The target was an HPr family phosphocarrier protein from Nocardioides.

Target sequence: MTPKRSALGEPEPEPDEPGPSDQGGSASPTHASVTLTLINPTGLHARPAAQLATALGQLDAEVVVAANGRTADGASSLELLTLGTEQGSEITVSASGPDAQRAVDTARTLVEDGFGELEQDQPAT

Starting nanobody, numbered sequentially along the chain: QVQLQESGGGLVQAGGSLRLSCAAAGRTDSIKTVGWFRQAPGKEREFVGTMHFRVRGTMYADSVKGRFIISRDNAKNTVYLQMNSLKPEDTAVYYCAASVRLSGGAGYYDYWGQGTQVTVSS

Predicted starting complex, target first:
Amino acid sequence: MTPKRSALGEPEPEPDEPGPSDQGGSASPTHASVTLTLINPTGLHARPAAQLATALGQLDAEVVVAANGRTADGASSLELLTLGTEQGSEITVSASGPDAQRAVDTARTLVEDGFGELEQDQPAT
Amino acid sequence: QVQLQESGGGLVQAGGSLRLSCAAAGRTDSIKTVGWFRQAPGKEREFVGTMHFRVRGTMYADSVKGRFIISRDNAKNTVYLQMNSLKPEDTAVYYCAASVRLSGGAGYYDYWGQGTQVTVSS
Repeated sequence: MTPKRSALGEPEPEPDEPGPSDQGGSASPTHASVTLTLINPTGLHARPAAQLATALGQLDAEVVVAANGRTADGASSLELLTLGTEQGSEITVSASGPDAQRAVDTARTLVEDGFGELEQDQPAT
Repeated sequence: QVQLQESGGGLVQAGGSLRLSCAAAGRTDSIKTVGWFRQAPGKEREFVGTMHFRVRGTMYADSVKGRFIISRDNAKNTVYLQMNSLKPEDTAVYYCAASVRLSGGAGYYDYWGQGTQVTVSS
């Protein structure tokens, strides 16, 4: 009987094989991308960045957010802050993995809702 | 623990092309992002382009967009910078950089190469 517990002592191997082509296929990871314009007054400041990172961090996808010549991990609020965005900034959200389309849809929904910052600014009509 | 080595620099006439290589050695399985930078004499180092290994979407500086292409050899830890339609203002030392994070673009990188000179004559 071997007391060594290989499952306890070794991390799960990461995928180390790109697909036979980089273009995707039936066996390749899903990917998705969208370009969005930030409409909330503060862009991706601390609270919106935390909302986005929390929502994206729950998904099975790697997510990159690009703006102002920088990229950030979409699941990291600290990195999102480094993008230096403001109201009107364009961001590009690119995702890869089983939840790639869900990541893009989640980001779109949060951006379109203005991260909840638009409720007090909504027209009274 | 990652070593990067650029190659393929040299002298070329304006309008010509060069292909730079960035070979990675050491513990390369943790690299997620590669970037290319350049530094002309008397100028600050400037961002050229960035590629993420698992997320599609390569980013380029406006000054090189449409002329420079980053690619990767899937079987090797080598990234390329194809430079087309070269101009005298592209003259610089070119550096590759690598990060273990998804952050990139003009941002932070963990490892840097030694650089390779590209000279574009008019």

Nothing was measured in a lab: every structure and outcome here was computed.

Trial 1 changed the nanobody with R54->I, R101->E and G107->S. The variant showed greatly reduced predicted binding, so the starting design remained the template, the best design so far. R54 in CDR2 had lain against the target's E62 and made a backbone hydrogen bond with its S96, while the two CDR3 residues had only grazed the target. No reliable complex emerged, but replacing both arginines plausibly cost attraction to an acidic surface.

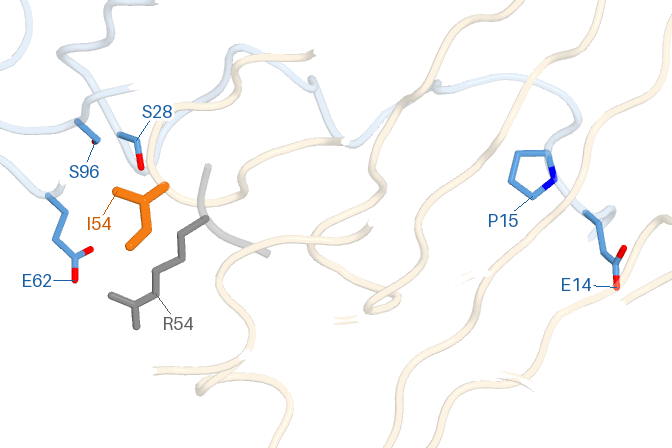
R54->I near target E62 and S96, with the old side chain in gray, the new one in orange and the target's residues in blue. Each close-up shows one of several predicted models, with close polar atoms joined by dashes; the text follows the consensus of the predictions, so the two can differ.

Trial 2 tried M59->L, G104->S and G107->E. The predicted interface was better, and this became the template. L59 in CDR2 kept methionine's contacts with target G69 and T71 and added R70. S104 in CDR3 preserved glycine's backbone hydrogen bonds with T71, while adding packing and another hydrogen bond there. E107, like the glycine, only brushed R70.

The pose also shifted: the binder's K32 and Y108 settled against target E62 and E79, respectively, while its H52 stopped packing against T71 and its A106 lost a backbone hydrogen bond to G69. A closer fit around T71 may explain the gain, though no single change could claim it.

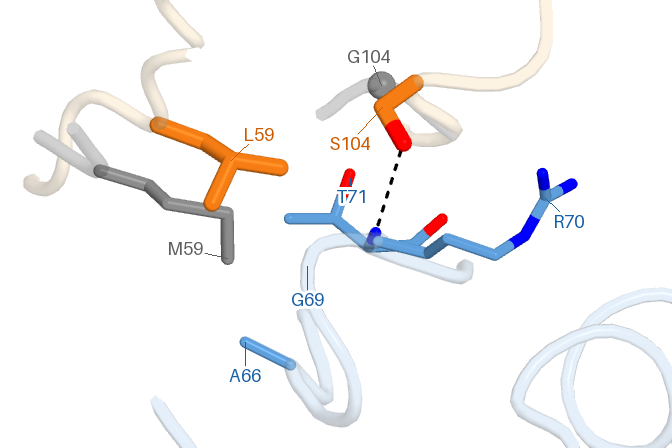
M59->L and G104->S beside target G69, R70 and T71.

Trial 3 combined V55->I, L59->S and G105->S. The predicted verdict was strongly unfavorable, and the template stayed. In a shifted pose, I55 in CDR2 kept valine's contacts with target E62, V64 and S94 and added V63. S59, however, lost leucine's packing across G69, R70 and T71, and the binder's R54 no longer packed against E62. S105 was as peripheral as the glycine. Serine may have been too small and polar to replace leucine.

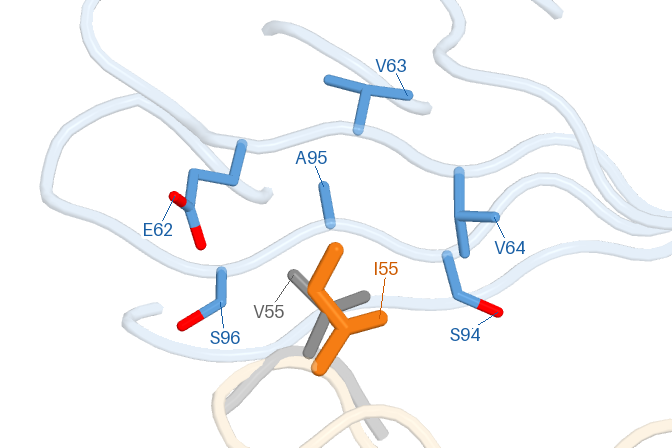
V55->I near target E62, V63, V64 and S94, with the old binder overlaid on the new pose.

Trial 4 made V55->W, L59->T and E107->D. Modelled binding fell sharply, with no credible pose, and the changes were dropped. The binder's V55 had rested on target strand residues E62, V64 and S94, where tryptophan may have been too bulky. Threonine also put a hydroxyl where L59 had offered nonpolar packing. E107 had made little contact.

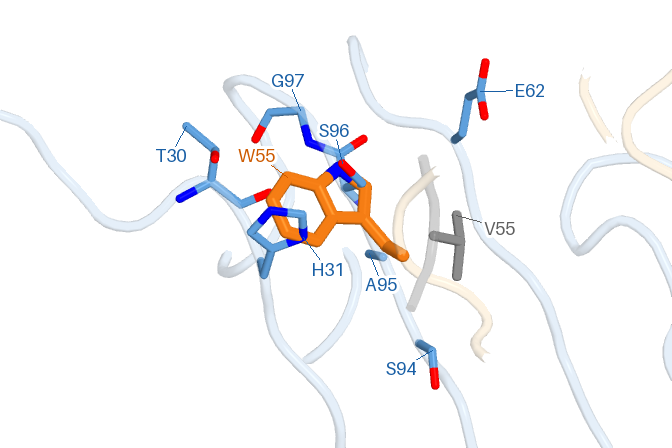
V55->W overlaid on the template's pose, near target E62, S94, A95 and S96.

Trial 5 introduced K32->Y, V55->I and S104->G. The interface was predicted to be far worse, so the template stood. K32 in CDR1 had formed a salt bridge with target E62, which neutral tyrosine could not reproduce, and glycine removed the serine side chain that had met T71. Isoleucine added bulk beside target V64. The model found no dependable arrangement to tell these effects apart.

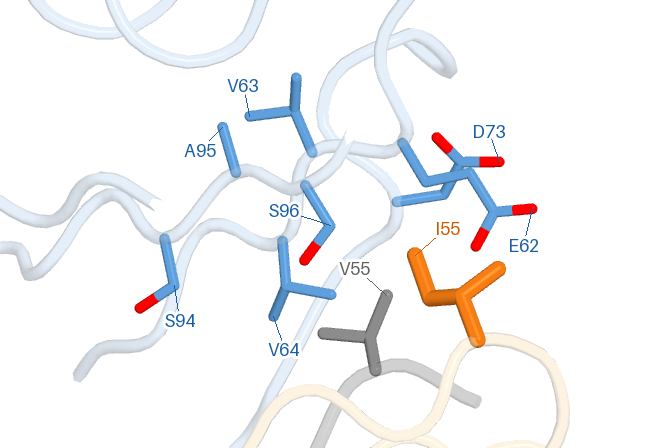
V55->I beside target E62, V63, V64 and S94.

Trial 6 tested K32->T, H52->F and L102->G. The computed verdict went heavily against it, and nothing was kept. The complex was too uncertain to inspect, but each change removed something: K32's charge beside target E62, the ring nitrogens of H52 in CDR2, which had hydrogen-bonded to target T71, and the side chain of L102 in CDR3, which had covered target E62, V64 and D73.

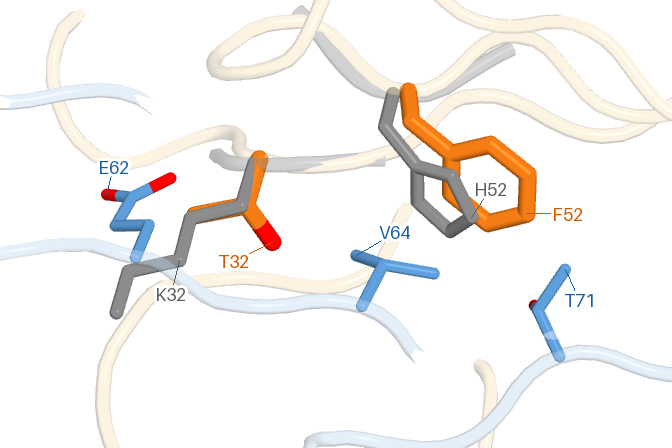
H52->F and K32->T overlaid on the template's pose, with target E62, V64 and T71.

Trial 7 brought in V55->D, R56->K and S103->T. The variant showed much weaker predicted binding and was set aside without a trustworthy pose. Aspartate put a negative charge where valine had touched target E62 and V64, inviting both repulsion and a loss of nonpolar contact. The other changes were conservative: R56 in CDR2 had leaned on target H31, and S103 in CDR3 had sat at the interface's edge.

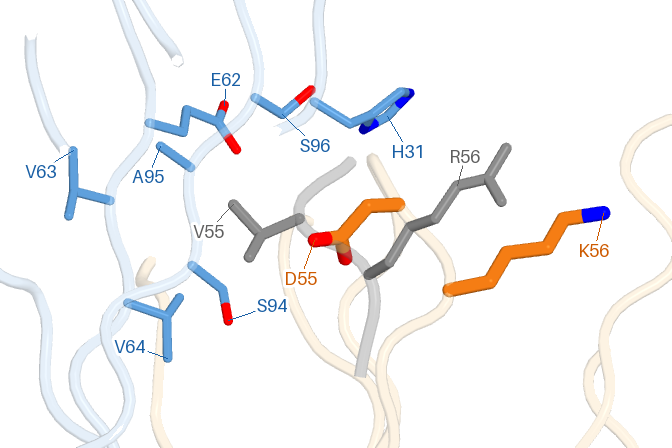
V55->D and R56->K overlaid on the template's pose, near target H31, E62 and V64.

Trial 8 used R56->Y, L59->Q and G105->P. Its modelled interface fell far short of the template's, and it was discarded. Tyrosine replaced the arginine beside target H31, and glutamine made the side chain facing target G69 to T71 polar. The binder's G105 had hardly reached the target, but proline restricts the backbone and might have distorted CDR3. No reliable structure was available to check this.

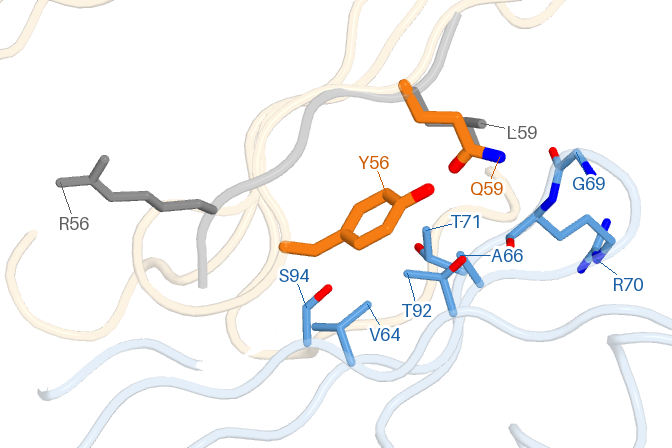
R56->Y and L59->Q overlaid on the template's pose, near target V64, G69, R70 and T71.

Trial 9 applied R54->G, S103->N and E107->T. The prediction was strongly unfavorable, leaving the template in place. In that template, R54 had formed a salt bridge with target E62, whereas S103 and E107 had made only glancing contacts. Losing the charge pair was therefore the natural suspect, although the variant could not be placed with confidence.

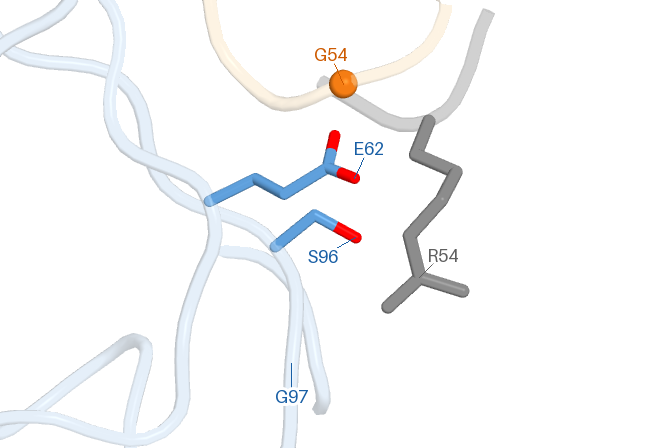
R54->G overlaid on the template's pose, near target E62 and S96.

Trial 10 grouped H52->F, R54->G and Y108->L. Expected binding dropped steeply, no convincing pose appeared, and the changes were abandoned. Phenylalanine might have retained H52's packing against target V64, but not its hydrogen bond to T71. Glycine again removed the salt bridge to E62, and leucine replaced the CDR3 tyrosine that had rested on the target's helical E79.

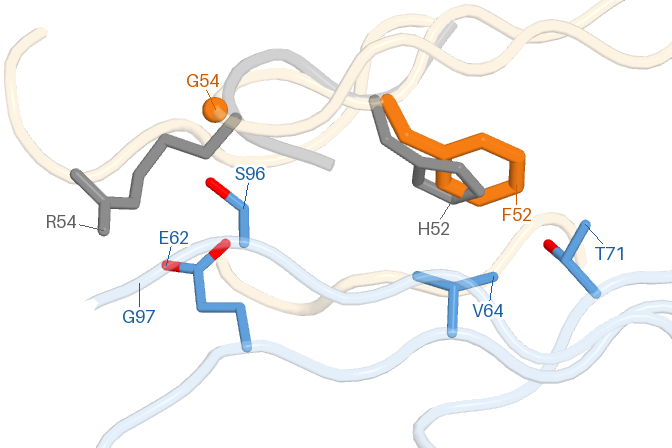
H52->F and R54->G overlaid on the template's pose, with target E62, V64, T71 and S96.

Trial 11 altered CDR2 with H52->I, R54->Y and V55->R. The computed interface was far poorer, and the template held. The changes stripped the side chains that had made polar links to target T71 and E62, and put a long, charged one where valine had met V64. Moving the arginine along by one position apparently did not compensate, and the binding geometry was left unresolved.

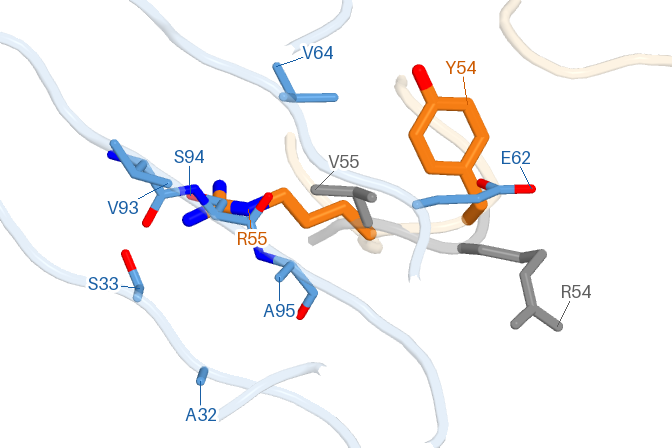
V55->R and R54->Y overlaid on the template's pose, near target E62, V64 and S94.

Trial 12 made L59->V, S103->G and Y108->I. The predicted verdict was favorable, and the variant became the template. V59 still covered target G69, R70 and T71, so a smaller nonpolar side chain was enough. G103 stayed peripheral, and I108 touched target E79 more lightly than tyrosine had. As the pose shifted, the binder's H52 regained its packing against T71, while its R54 stopped packing against E62 but kept the salt bridge. Smaller side chains may have let the loops settle better, though the contacts did not clearly explain the gain.

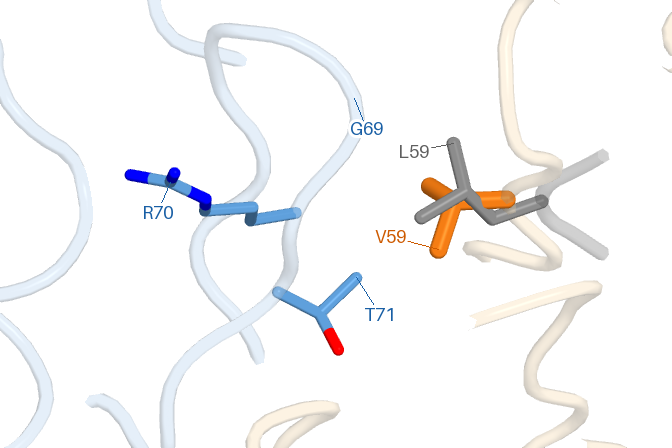
L59->V against target G69, R70 and T71.

Trial 13 tried R56->N, L102->R and S104->T. The variant showed greatly reduced predicted binding and was not kept. The binder's R56 now only skimmed the target, but L102 and S104 were closely engaged. Arginine could in principle have paired with target E62 or D73, yet it would have been a poor substitute for leucine against V64. Threonine's extra methyl might also have crowded T71. No firm pose supported either reading.

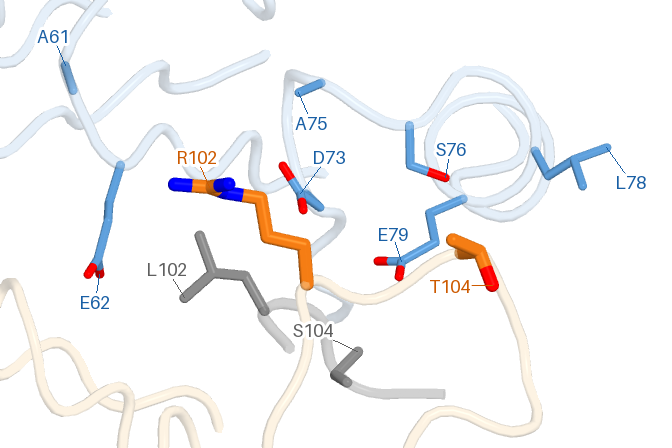
L102->R and S104->T overlaid on the template's pose, near target E62, D73 and E79.

Trial 14 combined V55->S, R56->I and S104->G. Its interface was predicted to be much worse, so the template remained. The binder's V55 had by now extended its contacts to target A95, and serine offered less nonpolar surface for that patch. Glycine gave up the side chain against T71, and isoleucine removed a peripheral positive charge. The model could not settle on a complex.

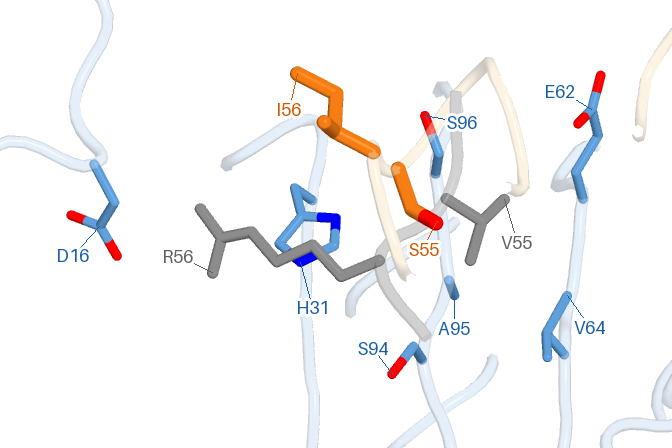
V55->S and R56->I overlaid on the template's pose, near target H31, E62, V64 and S94.

Trial 15 tested T50->S, L102->F and S104->T. The computed verdict was decidedly unfavorable, with no reliable placement, and the changes were dropped. T50 in CDR2 had only grazed target T71. Phenylalanine kept position 102 nonpolar, but its rigid ring may not have suited the space by target E62, V64 and D73. As in trial 13, the accompanying threonine at 104 could equally have been responsible.

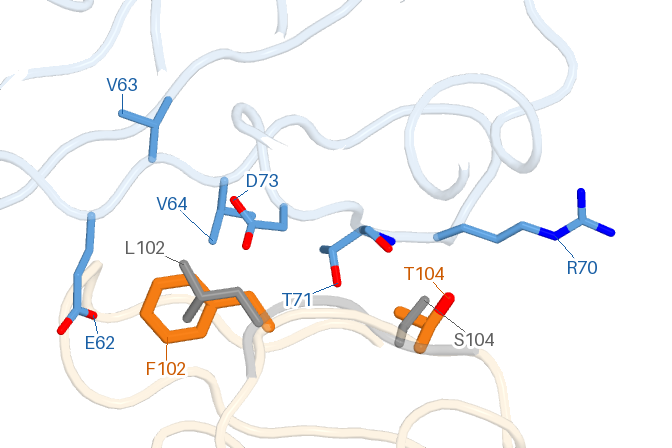
L102->F and S104->T overlaid on the template's pose, with target E62, V64, T71 and D73.

Trial 16 introduced V55->I, V59->Y and L102->G. Modelled binding was far weaker, and the template was retained. The binder's V55 and L102 had both pressed on target V64, and this variant enlarged one while removing the other's side chain. Tyrosine also put a large ring where valine had fitted against G69 to T71. The pose was uncertain, but disrupted packing seemed plausible.

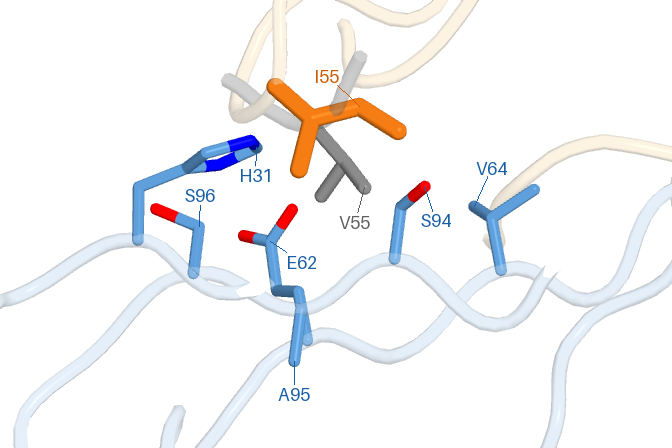
V55->I overlaid on the template's pose, near target E62, V64, S94 and A95.

Trial 17 made R56->G, G103->S and S104->G. The predicted interface was far worse, with no dependable pose, and the variant was rejected. Binder positions 56 and 103 had made only light contacts, whereas S104 had packed against and hydrogen-bonded to target T71. Both CDR3 changes restored starting residues, so neither ruled out a pose in itself. Their effect may have depended on the surrounding sequence or on the extra flexibility of glycine at 56.

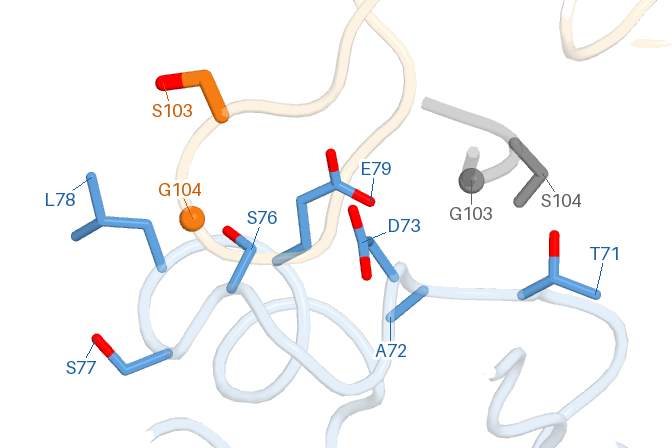
S104->G and G103->S overlaid on the template's pose, near target T71, A72, D73 and E79.

The best design overall came from trial 12. It carried M59->V, S103->G, G104->S, G107->E and Y108->I relative to the start, and its predicted interface was confident and far better than the original's.

Final sequence: QVQLQESGGGLVQAGGSLRLSCAAAGRTDSIKTVGWFRQAPGKEREFVGTMHFRVRGTVYADSVKGRFIISRDNAKNTVYLQMNSLKPEDTAVYYCAASVRLGSGAEIYDYWGQGTQVTVSS

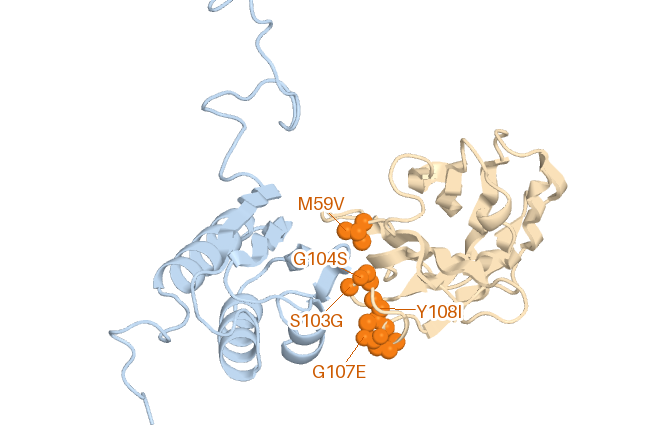
The whole final complex, with the target in pale blue, the binder in pale orange and the side chains that differ from the start as orange spheres.

The predictions favored a binder that gripped the target's strands around E62, V64 and T71. Near E62, that meant positive side chains, with the binder's R54 forming a salt bridge and K32 packed alongside. Around V64, it meant modest nonpolar ones, V55 and L102. T71 was best served by polar partners: H52, which also touched V64, and a small serine at 104, where the backbone paired with the target's. Across G69 to T71, leucine or valine at binder position 59 featured in the improved designs.

Because changes always came in threes, the warnings apply to combinations and remain inferences. The predictions disfavored variants that removed the positive charges near E62, replaced H52 or L102, put charged, polar or larger residues at 55, made 59 polar or aromatic, or swapped S104 for glycine or threonine. The peripheral positions 103, 107 and 108 had room for change, with the contacts at E62, V64 and T71 kept in place.